# Changes to a minibinder against a sea lamprey Alba-like protein

The target, a DNA/RNA-binding protein Alba-like domain-containing protein from Petromyzon marinus: MEFYERTRVEQLPTGLPFPWLPPDVPVVHVAEGSQERSVVTRVLRLLSDGDARHVLLSGAGRAGGRAVSCSDAVLRRAPGAPLRRAASAGTRVTAETWEPRARGCGLDTLVVRRSAHTLTVLLTKTRLNFIPCTHQGPCQPTPLANSPTHPVYLCPLRRSTRE

The 83-residue starting binder: SNSGKEEIEVYIFIGKGDGYNPEVLYLLFKVALLELAESSKEMPKLMDLLEEFSEELAKAKSEEAMKKVLEKYVKKAEKILNQ

Predicted complex (target, then binder):
């Protein structure tokens, strides 16, 4: 990239990690360098002061593990009603526009698409009857059997409680 | 009572088209176990299981192999969780 300069970065649209949630659910973005205490404080404020019923923690690449750790810390510190947790994995695609640094050098504008896996952790006050853990947002088969859509592989993990 | 069961289910959904990422699959399984765990007695066994799962995922060479590893470890996890 010595002869190029990145002039534009666009995040392409992706599916929703939990499409059954309201569209205005707050999202806390977690970077690899985010401080756990800062993330936890922000999430707790949204749940208590902001009266949110749901909060999403979103981390790309290596930040996915940090999102899980932060969610664990929130659960340990949250007062009051118990929270439920779910996770969704997806792919974030960005388009980077690279333009030549020197005019008239014969080089063309480049558009590079980069993809990264993402992990989104849901914390919710709502009791969940199931916990979806998905790879790349809901990728559901269509009712039309001859569609080229991808089948969704379901692997249920169950716990019985007797109370 | 309904057979003495209230079940919490985790559904692991794997979409075709992006290839498997073992780190993501590990994290999804870890979240599922943490949400279903109810006691400190289970936690050491579940952490050992997660380590084994990570090792087996590293050996898997295809999407189908990773699905089989996941299915194997889900069954093992259910035994621990429902003792």
């Amino acid at each position: 990239m010595e002869f190029y300069e990145r002039t534009r970065v666009e995040q392409l649209p992706t599916g929703l990690p939990f499409p059954w949630l309201p569209p205005d659910v707050p999202v806390v973005h977690v970077a690899e360098g985010s401080q756990e205490r800062s993330v936890v404080t922000r999430v707790l404020r949204l749940l208590s002061d902001g009266d949110a019923r749901h909060v999403l923690l979103s981390g790309a690449g290596r930040a996915g593990g940090r999102a899980v750790s932060c969610s664990d810390a929130v659960l340990r510190r949250a007062p009051g009603a118990p929270l439920r947790r779910a996770a969704s994995a997806g792919t974030r695609v960005t388009a980077e526009t690279w333009e030549p640094r020197a005019r008239g050098c014969g080089l063309d504008t480049l558009v590079v698409r980069r993809s990264a896996h993402t992990l989104t952790v849901l914390l919710t006050k709502t009791r969940l009857n199931f916990i979806p853990c998905t790879h790349q947002g809901p990728c559901q088969p269509t009712p039309l059997a001859n569609s080229p859509t991808h089948p969704v592989y379901l692997c249920p993990l169950r716990r019985s409680t007797r109370e | 009572s309904n057979s003495g069961k209230e079940e919490i289910e985790v559904y692991i959904f794997i979409g075709k088209g992006d290839g498997y990422n073992p780190e993501v699959l590990y994290l999804l399984f870890k979240v599922a176990l943490l949400e279903l765990a109810e006691s400190s007695k289970e936690m050491p066994k579940l952490m050992d299981l997660l380590e084994e799962f990570s090792e087996e995922l590293a050996k898997a060479k295809s999407e189908e192999a990773m699905k089989k590893v996941l299915e194997k470890y889900v069954k093992k996890a259910e035994k621990i969780l429902n003792q």

The binder's first strand paired with the target strand running from Tyr153 to Arg159. Its first helix lay against target Val68, Arg85, Ala87 and Leu119, and its third helix covered target Tyr153, Cys155 and Leu157. Every structure and every verdict on binding here came from computation, not experiment.

Each step altered the parent, meaning the best design so far, and changes were carried forward only when the variant became the new parent. Residues belong to the binder unless marked as the target's.

Step 1. K5E, I8K and E78Q changed a loop lysine that grazed the target, a strand isoleucine backbone-bonded to target Arg159, and a helix glutamate touching target Leu157 and Arg158. Versus the parent, the variant was predicted to bind far worse. No reliable pose emerged, leaving the cause unclear.

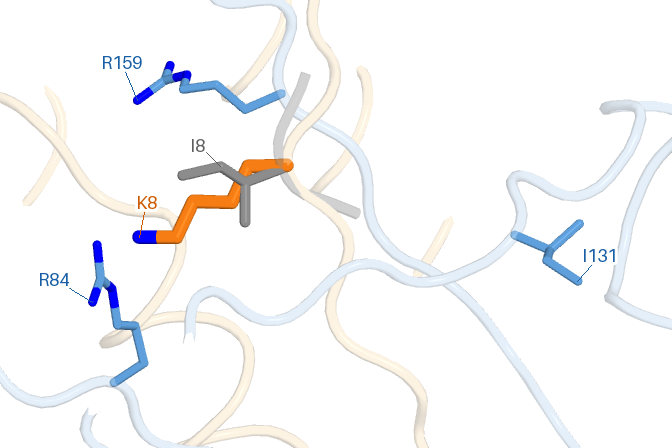
I8K near target Arg84, Ile131 and Arg159, with the old side chain gray, the new one orange and target residues blue. Here and below, any dashes link polar atoms that lie close in one sampled model; the text counts only contacts that most of the models share.

Step 2. E7M, E9S, F13L and E35D came together. In the strand, Glu7 hardly reached the target, Glu9 formed a salt bridge with target Arg158, and Phe13 rested on target Val152 and Leu154. Helical Glu35 paired with target Arg85. The variant performed worse than the parent in the prediction. Its placement was uncertain, but losing a salt bridge and an aromatic ring may have mattered.

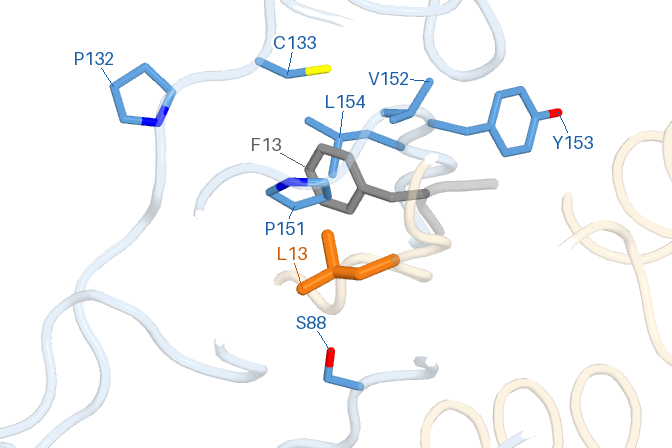
F13L near target Val152, Tyr153 and Leu154.

Step 3. G15Q, E35D and L57I changed a strand glycine that brushed target His135, the partner of target Arg85, and a second-helix leucine without lasting contact. The variant was a stronger predicted binder and became the parent. Gln15 hydrogen-bonded to the backbones of target Gly15, Leu16 and Ala89, while Asp35 kept the salt bridge. Phe13 gained a backbone bond to target Ala87. Glutamine's long polar reach plausibly helped, though it was not tested alone.

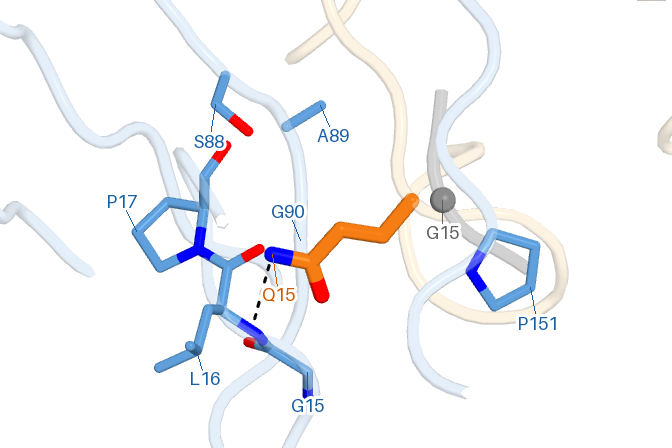
G15Q near target Gly15, Leu16 and Ala89, with the old binder laid onto the new pose.

Step 4. Q15F, E38S and E78H replaced that glutamine, a loop glutamate paired with target Arg159, and the glutamate bonded to the backbone of target Arg158. Versus the parent, predicted binding was worse. Phe15 lay against target Ala89 and Gly90, but all three positions lost their polar links, the pose shifted and strand pairing frayed. Nonpolar contact apparently could not compensate.

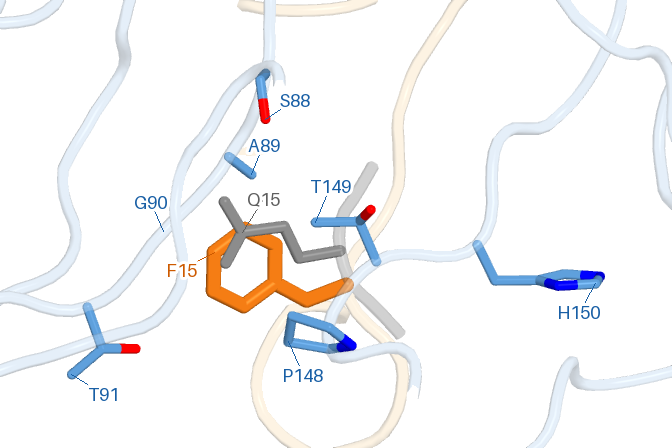
Q15F near target Ala89, Gly90 and Thr91.

Step 5. I14V, D18E, V24T and L34Q were combined. Ile14 had touched target Ala89 and Tyr153, and loop Asp18 target Thr91. In the first helix, Val24 met target Ala89, Thr118 and Leu119, and Leu34 skimmed target Arg85. The variant outperformed the parent in the prediction and replaced it. Val14 kept the backbone bond to target Tyr153, Thr24 stayed against target Ala89 and Leu119, and Tyr11 reached target Leu128. The changed residues made fewer contacts overall, so the gain had no evident explanation.

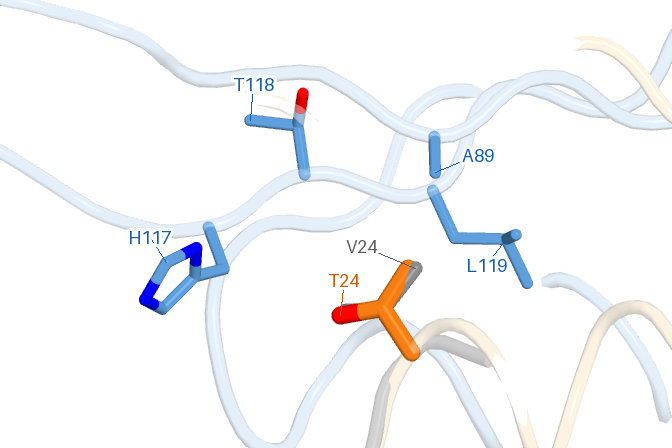
V24T near target Ala89, Thr118 and Leu119.

Step 6. V14M, L36E, N82Q and Q83D were next. Val14 paired with target Tyr153, Leu36 leaned on target Leu157 and Arg159, Asn82 bonded to the backbones of target Arg158 and Ser160, and Gln83 was free. The variant was a much weaker predicted binder, with no trustworthy pose. Placing a charge against target Leu157 was one possible cause.

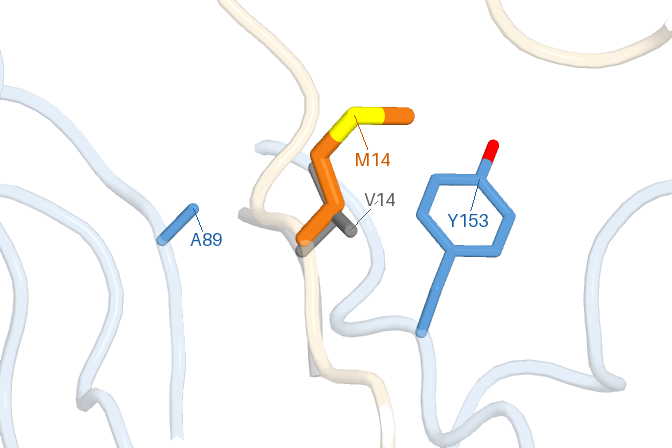
V14M near target Ala89 and Tyr153.

Step 7. E6V, E9R, Q15S and F29W changed the partners of target Thr161, Arg158 and Ala89, respectively, and a helix residue just reaching target Leu157. Versus the parent, the variant was predicted to bind far worse. It could not be placed reliably. Arg9 may have repelled target Arg158, and serine probably lacked glutamine's reach.

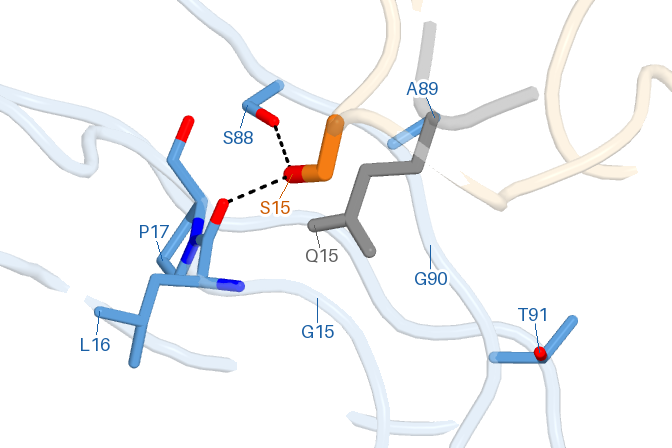
Q15S near target Leu16, Pro17 and Ala89.

Step 8. F13I, Q15N and N82A shrank three contacting side chains. Phe13 sat among target Phe18, Trp20, Phe130, Val152 and Leu154, Gln15 lay against target Leu16 and Pro17, and Asn82 held the target backbone. The variant performed far below the parent in the prediction. Ile13 no longer reached target Trp20 or Phe130, Asn15 kept only its backbone bond to target Ala89, and Ala82 lost contact. The shorter side chains seemed to underfill the site.

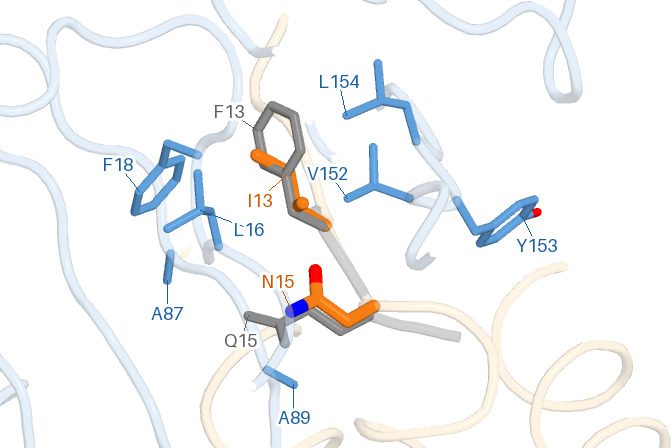
F13I and Q15N near target Leu16, Phe18, Ala89 and Leu154.

Step 9. G4K, K5Q, E38D and K67S changed a free loop glycine and residues resting on target Ser160, Arg159 and Tyr153, respectively. The variant was a weaker predicted binder than the parent. Gln5 removed a like-charge pairing with target Arg162, and Asp38 formed a salt bridge with target Arg159. However, Ser67 left target Tyr153 and Lys16 lost hydrogen bonds, perhaps outweighing those gains.

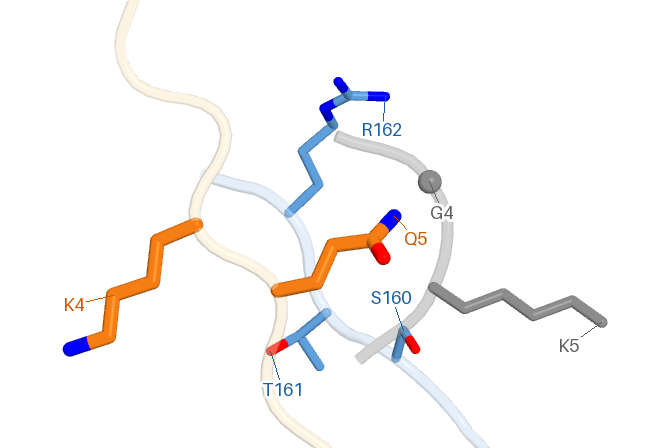
K5Q and G4K near target Ser160, Thr161 and Arg162, with the old binder laid onto the new pose.

Step 10. L28F changed a first-helix leucine nestled against target Ala87, Ser88, Ala89 and Leu119. Versus the parent, predicted binding was far worse. No dependable pose remained, suggesting that a rigid ring was too bulky where the helix lay close to these mostly small residues.

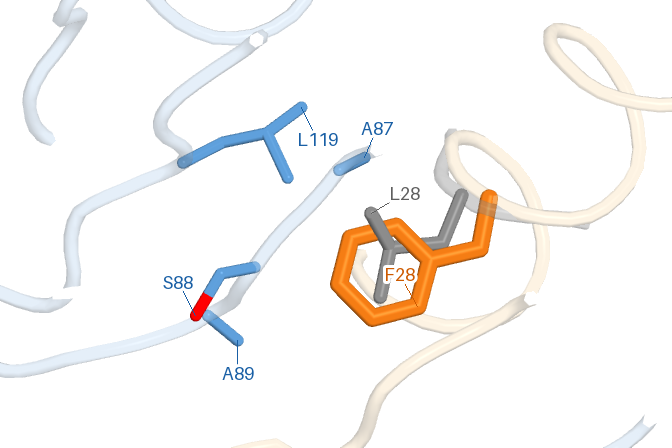
L28F near target Ala87, Ser88, Ala89 and Leu119.

Step 11. I12M changed a strand residue that was backbone-bonded to target Cys155 and touched target Leu157. The variant performed far better than the parent in the prediction and took its place. Met12 kept the bond and settled against target Cys155, while Val14 gained contact with target Tyr153 and Glu78 with target Leu157. The flexible, unbranched side chain probably let this nonpolar face fit more closely.

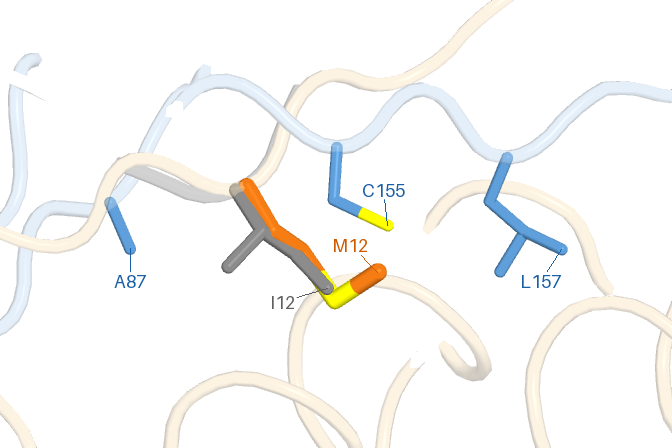
I12M near target Ala87, Cys155 and Leu157.

Step 12. K16I changed the loop residue just beyond the strand, which was backbone-bonded to target Pro151 and lay along target Pro151 and Tyr153. The variant was a much weaker predicted binder. Ile16 only grazed target Pro143 and Thr149, the pose moved, and Met12 lost its backbone bond. A branched residue may have been unable to follow lysine's path.

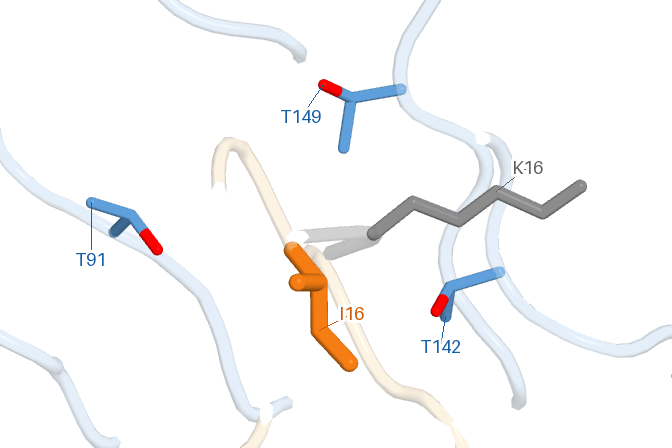
K16I near target Thr91, Thr142 and Thr149, with the old binder laid onto the new pose.

Step 13. F13R, Y20E and F29Q replaced the ring in the target's aromatic pocket and two rings at the margin, near target His117 and Leu157. Versus the parent, the variant was predicted to bind far worse. Its pose was unresolved. Burying a charge at position 13 was a likely cost, though the other changes may have contributed.

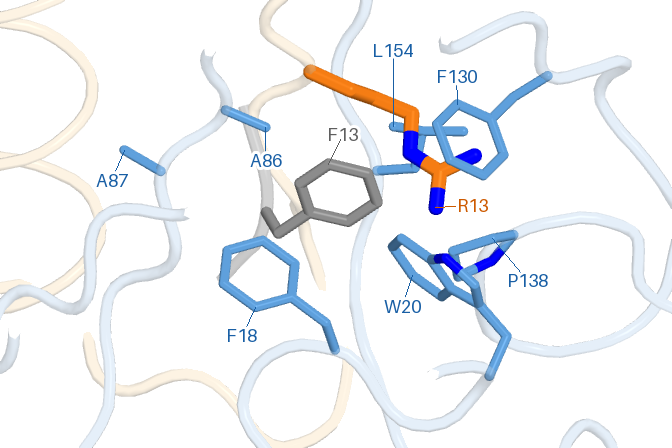
F13R near target Phe18, Trp20, Phe130 and Leu154, with the variant laid onto the earlier design's pose.

Step 14. E9Y, Y11V, E42D and E71V came together. Glu9 and Glu42 paired with target Arg158 and Arg159, Tyr11 lay on target Phe130, Leu154 and Pro156, and Glu71 bonded to target Tyr153. The variant fared far worse than the parent in the prediction. The binder shifted, Tyr9 met target Asn129, Val11 met target Tyr153, and Asp42 and Val71 lost contact. Removing several anchors probably loosened the strand pairing.

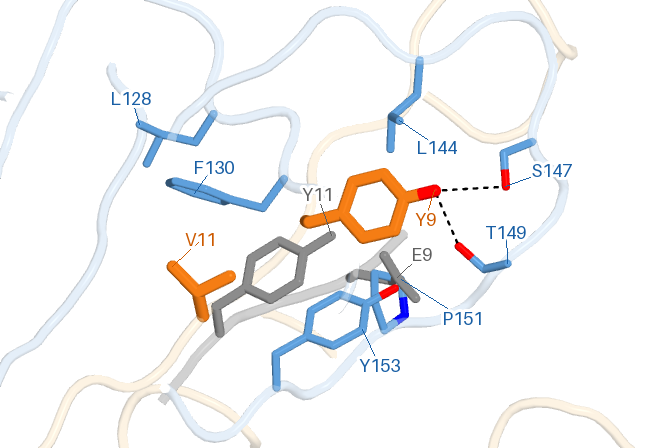
Y11V and E9Y near target Leu128, Phe130 and Tyr153.

Step 15. T24S, E78R and L81M changed helix residues touching target Ala89 and Leu119, target Leu157 and Arg158, and target Arg159, respectively. The variant was a weaker predicted binder. Ser24 traded target Leu119 for a bond to the backbone of target Thr118, Met81 moved to target Pro156, and strand bonds were lost. Arg78 left target Arg158, possibly through charge repulsion.

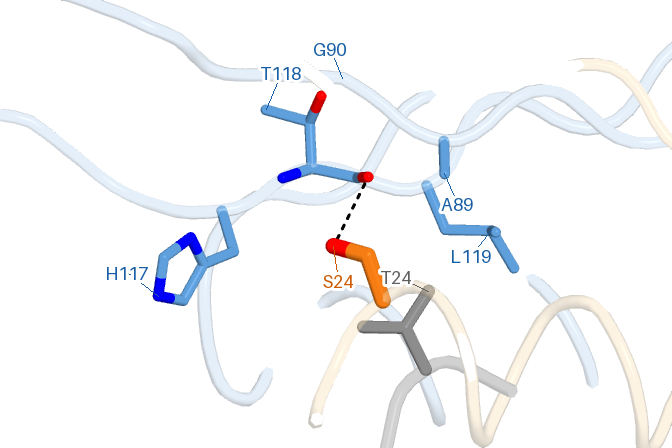
T24S near target Ala89, Thr118 and Leu119.

Step 16. K5R, E9R and A77E changed the partner of target Arg158, at position 9, and two peripheral residues near target Thr161 and Leu157. Versus the parent, predicted binding was far worse. Arg9 sat close to target Arg159, and Glu6 and Ile8 lost their backbone bonds. As in step 7, reversing this charge was a plausible cause.

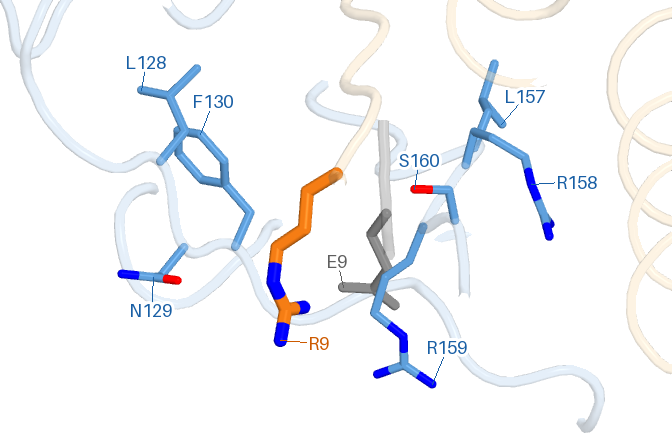
E9R near target Arg158 and Arg159.

Step 17. I8Q changed a strand residue that was backbone-bonded to target Arg159 and touched target Thr161. The variant performed on par with the parent in the prediction and was not kept. Gln8 preserved the bond and leaned on target Arg159. The backbone seemed to matter most here, although step 1 left tolerance for lysine in doubt.

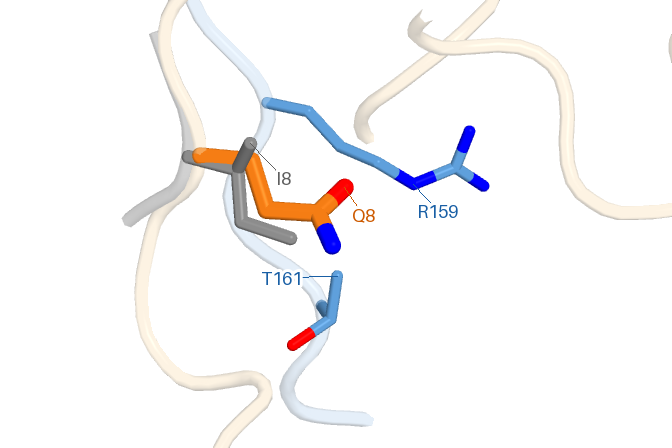
I8Q near target Arg159 and Thr161.

Step 18. G19L changed a loop glycine at the edge of target Ala89 and Gly90. The variant was a weaker predicted binder than the parent. Leu19 only brushed target His117, and Phe13 lost contact with target Phe130. The loop may have needed glycine's flexibility, though the contacts did not settle this.

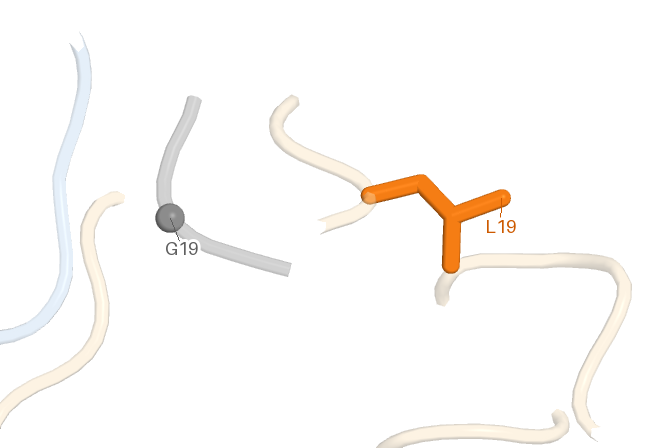
G19L, with the old binder laid onto the new pose and no target residue close enough to be drawn.

The best design came from step 11 and was predicted to bind far better than the start, with a confidently modelled interface. It carried I12M, I14V, G15Q, D18E, V24T, L34Q, E35D and L57I.

Its sequence: SNSGKEEIEVYMFVQKGEGYNPETLYLLFKVALQDLAESSKEMPKLMDLLEEFSEEIAKAKSEEAMKKVLEKYVKKAEKILNQ

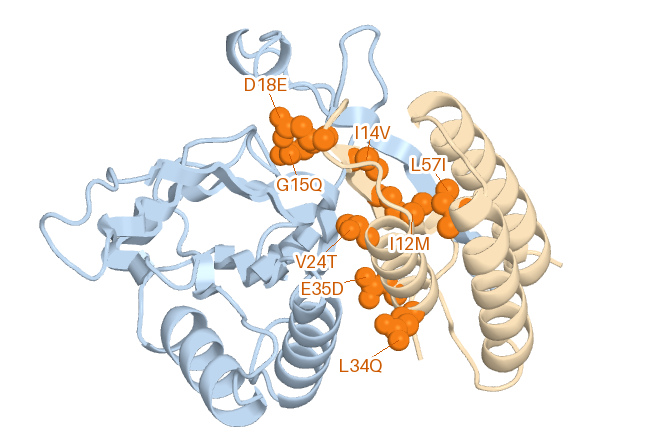
The final complex, with the target pale blue, the binder pale orange and side chains that differ from the start as orange spheres.

The predictions favored a binder whose residues 6 to 16 stayed paired with the target backbone from Thr161 to Pro151. Single changes gave the clearest guidance: flexible methionine at 12 against target Cys155, leucine over phenylalanine at 28, lysine over isoleucine at 16, and glycine over leucine at 19. Position 8 accepted isoleucine or glutamine.

Combined changes suggested, less firmly, aromatic rings at 11 and 13 for the nonpolar patch around target Phe130 and Leu154, and a long polar glutamine at 15 to reach the target backbone. The favored design also set acidic residues at 9, 35, 38, 42 and 78 beside target Arg85, Arg158 and Arg159. On these predictions, a designer should avoid positive charge at 9 and 78, smaller or charged residues at 13, extra bulk at 28, and anything that pulls the paired strands apart.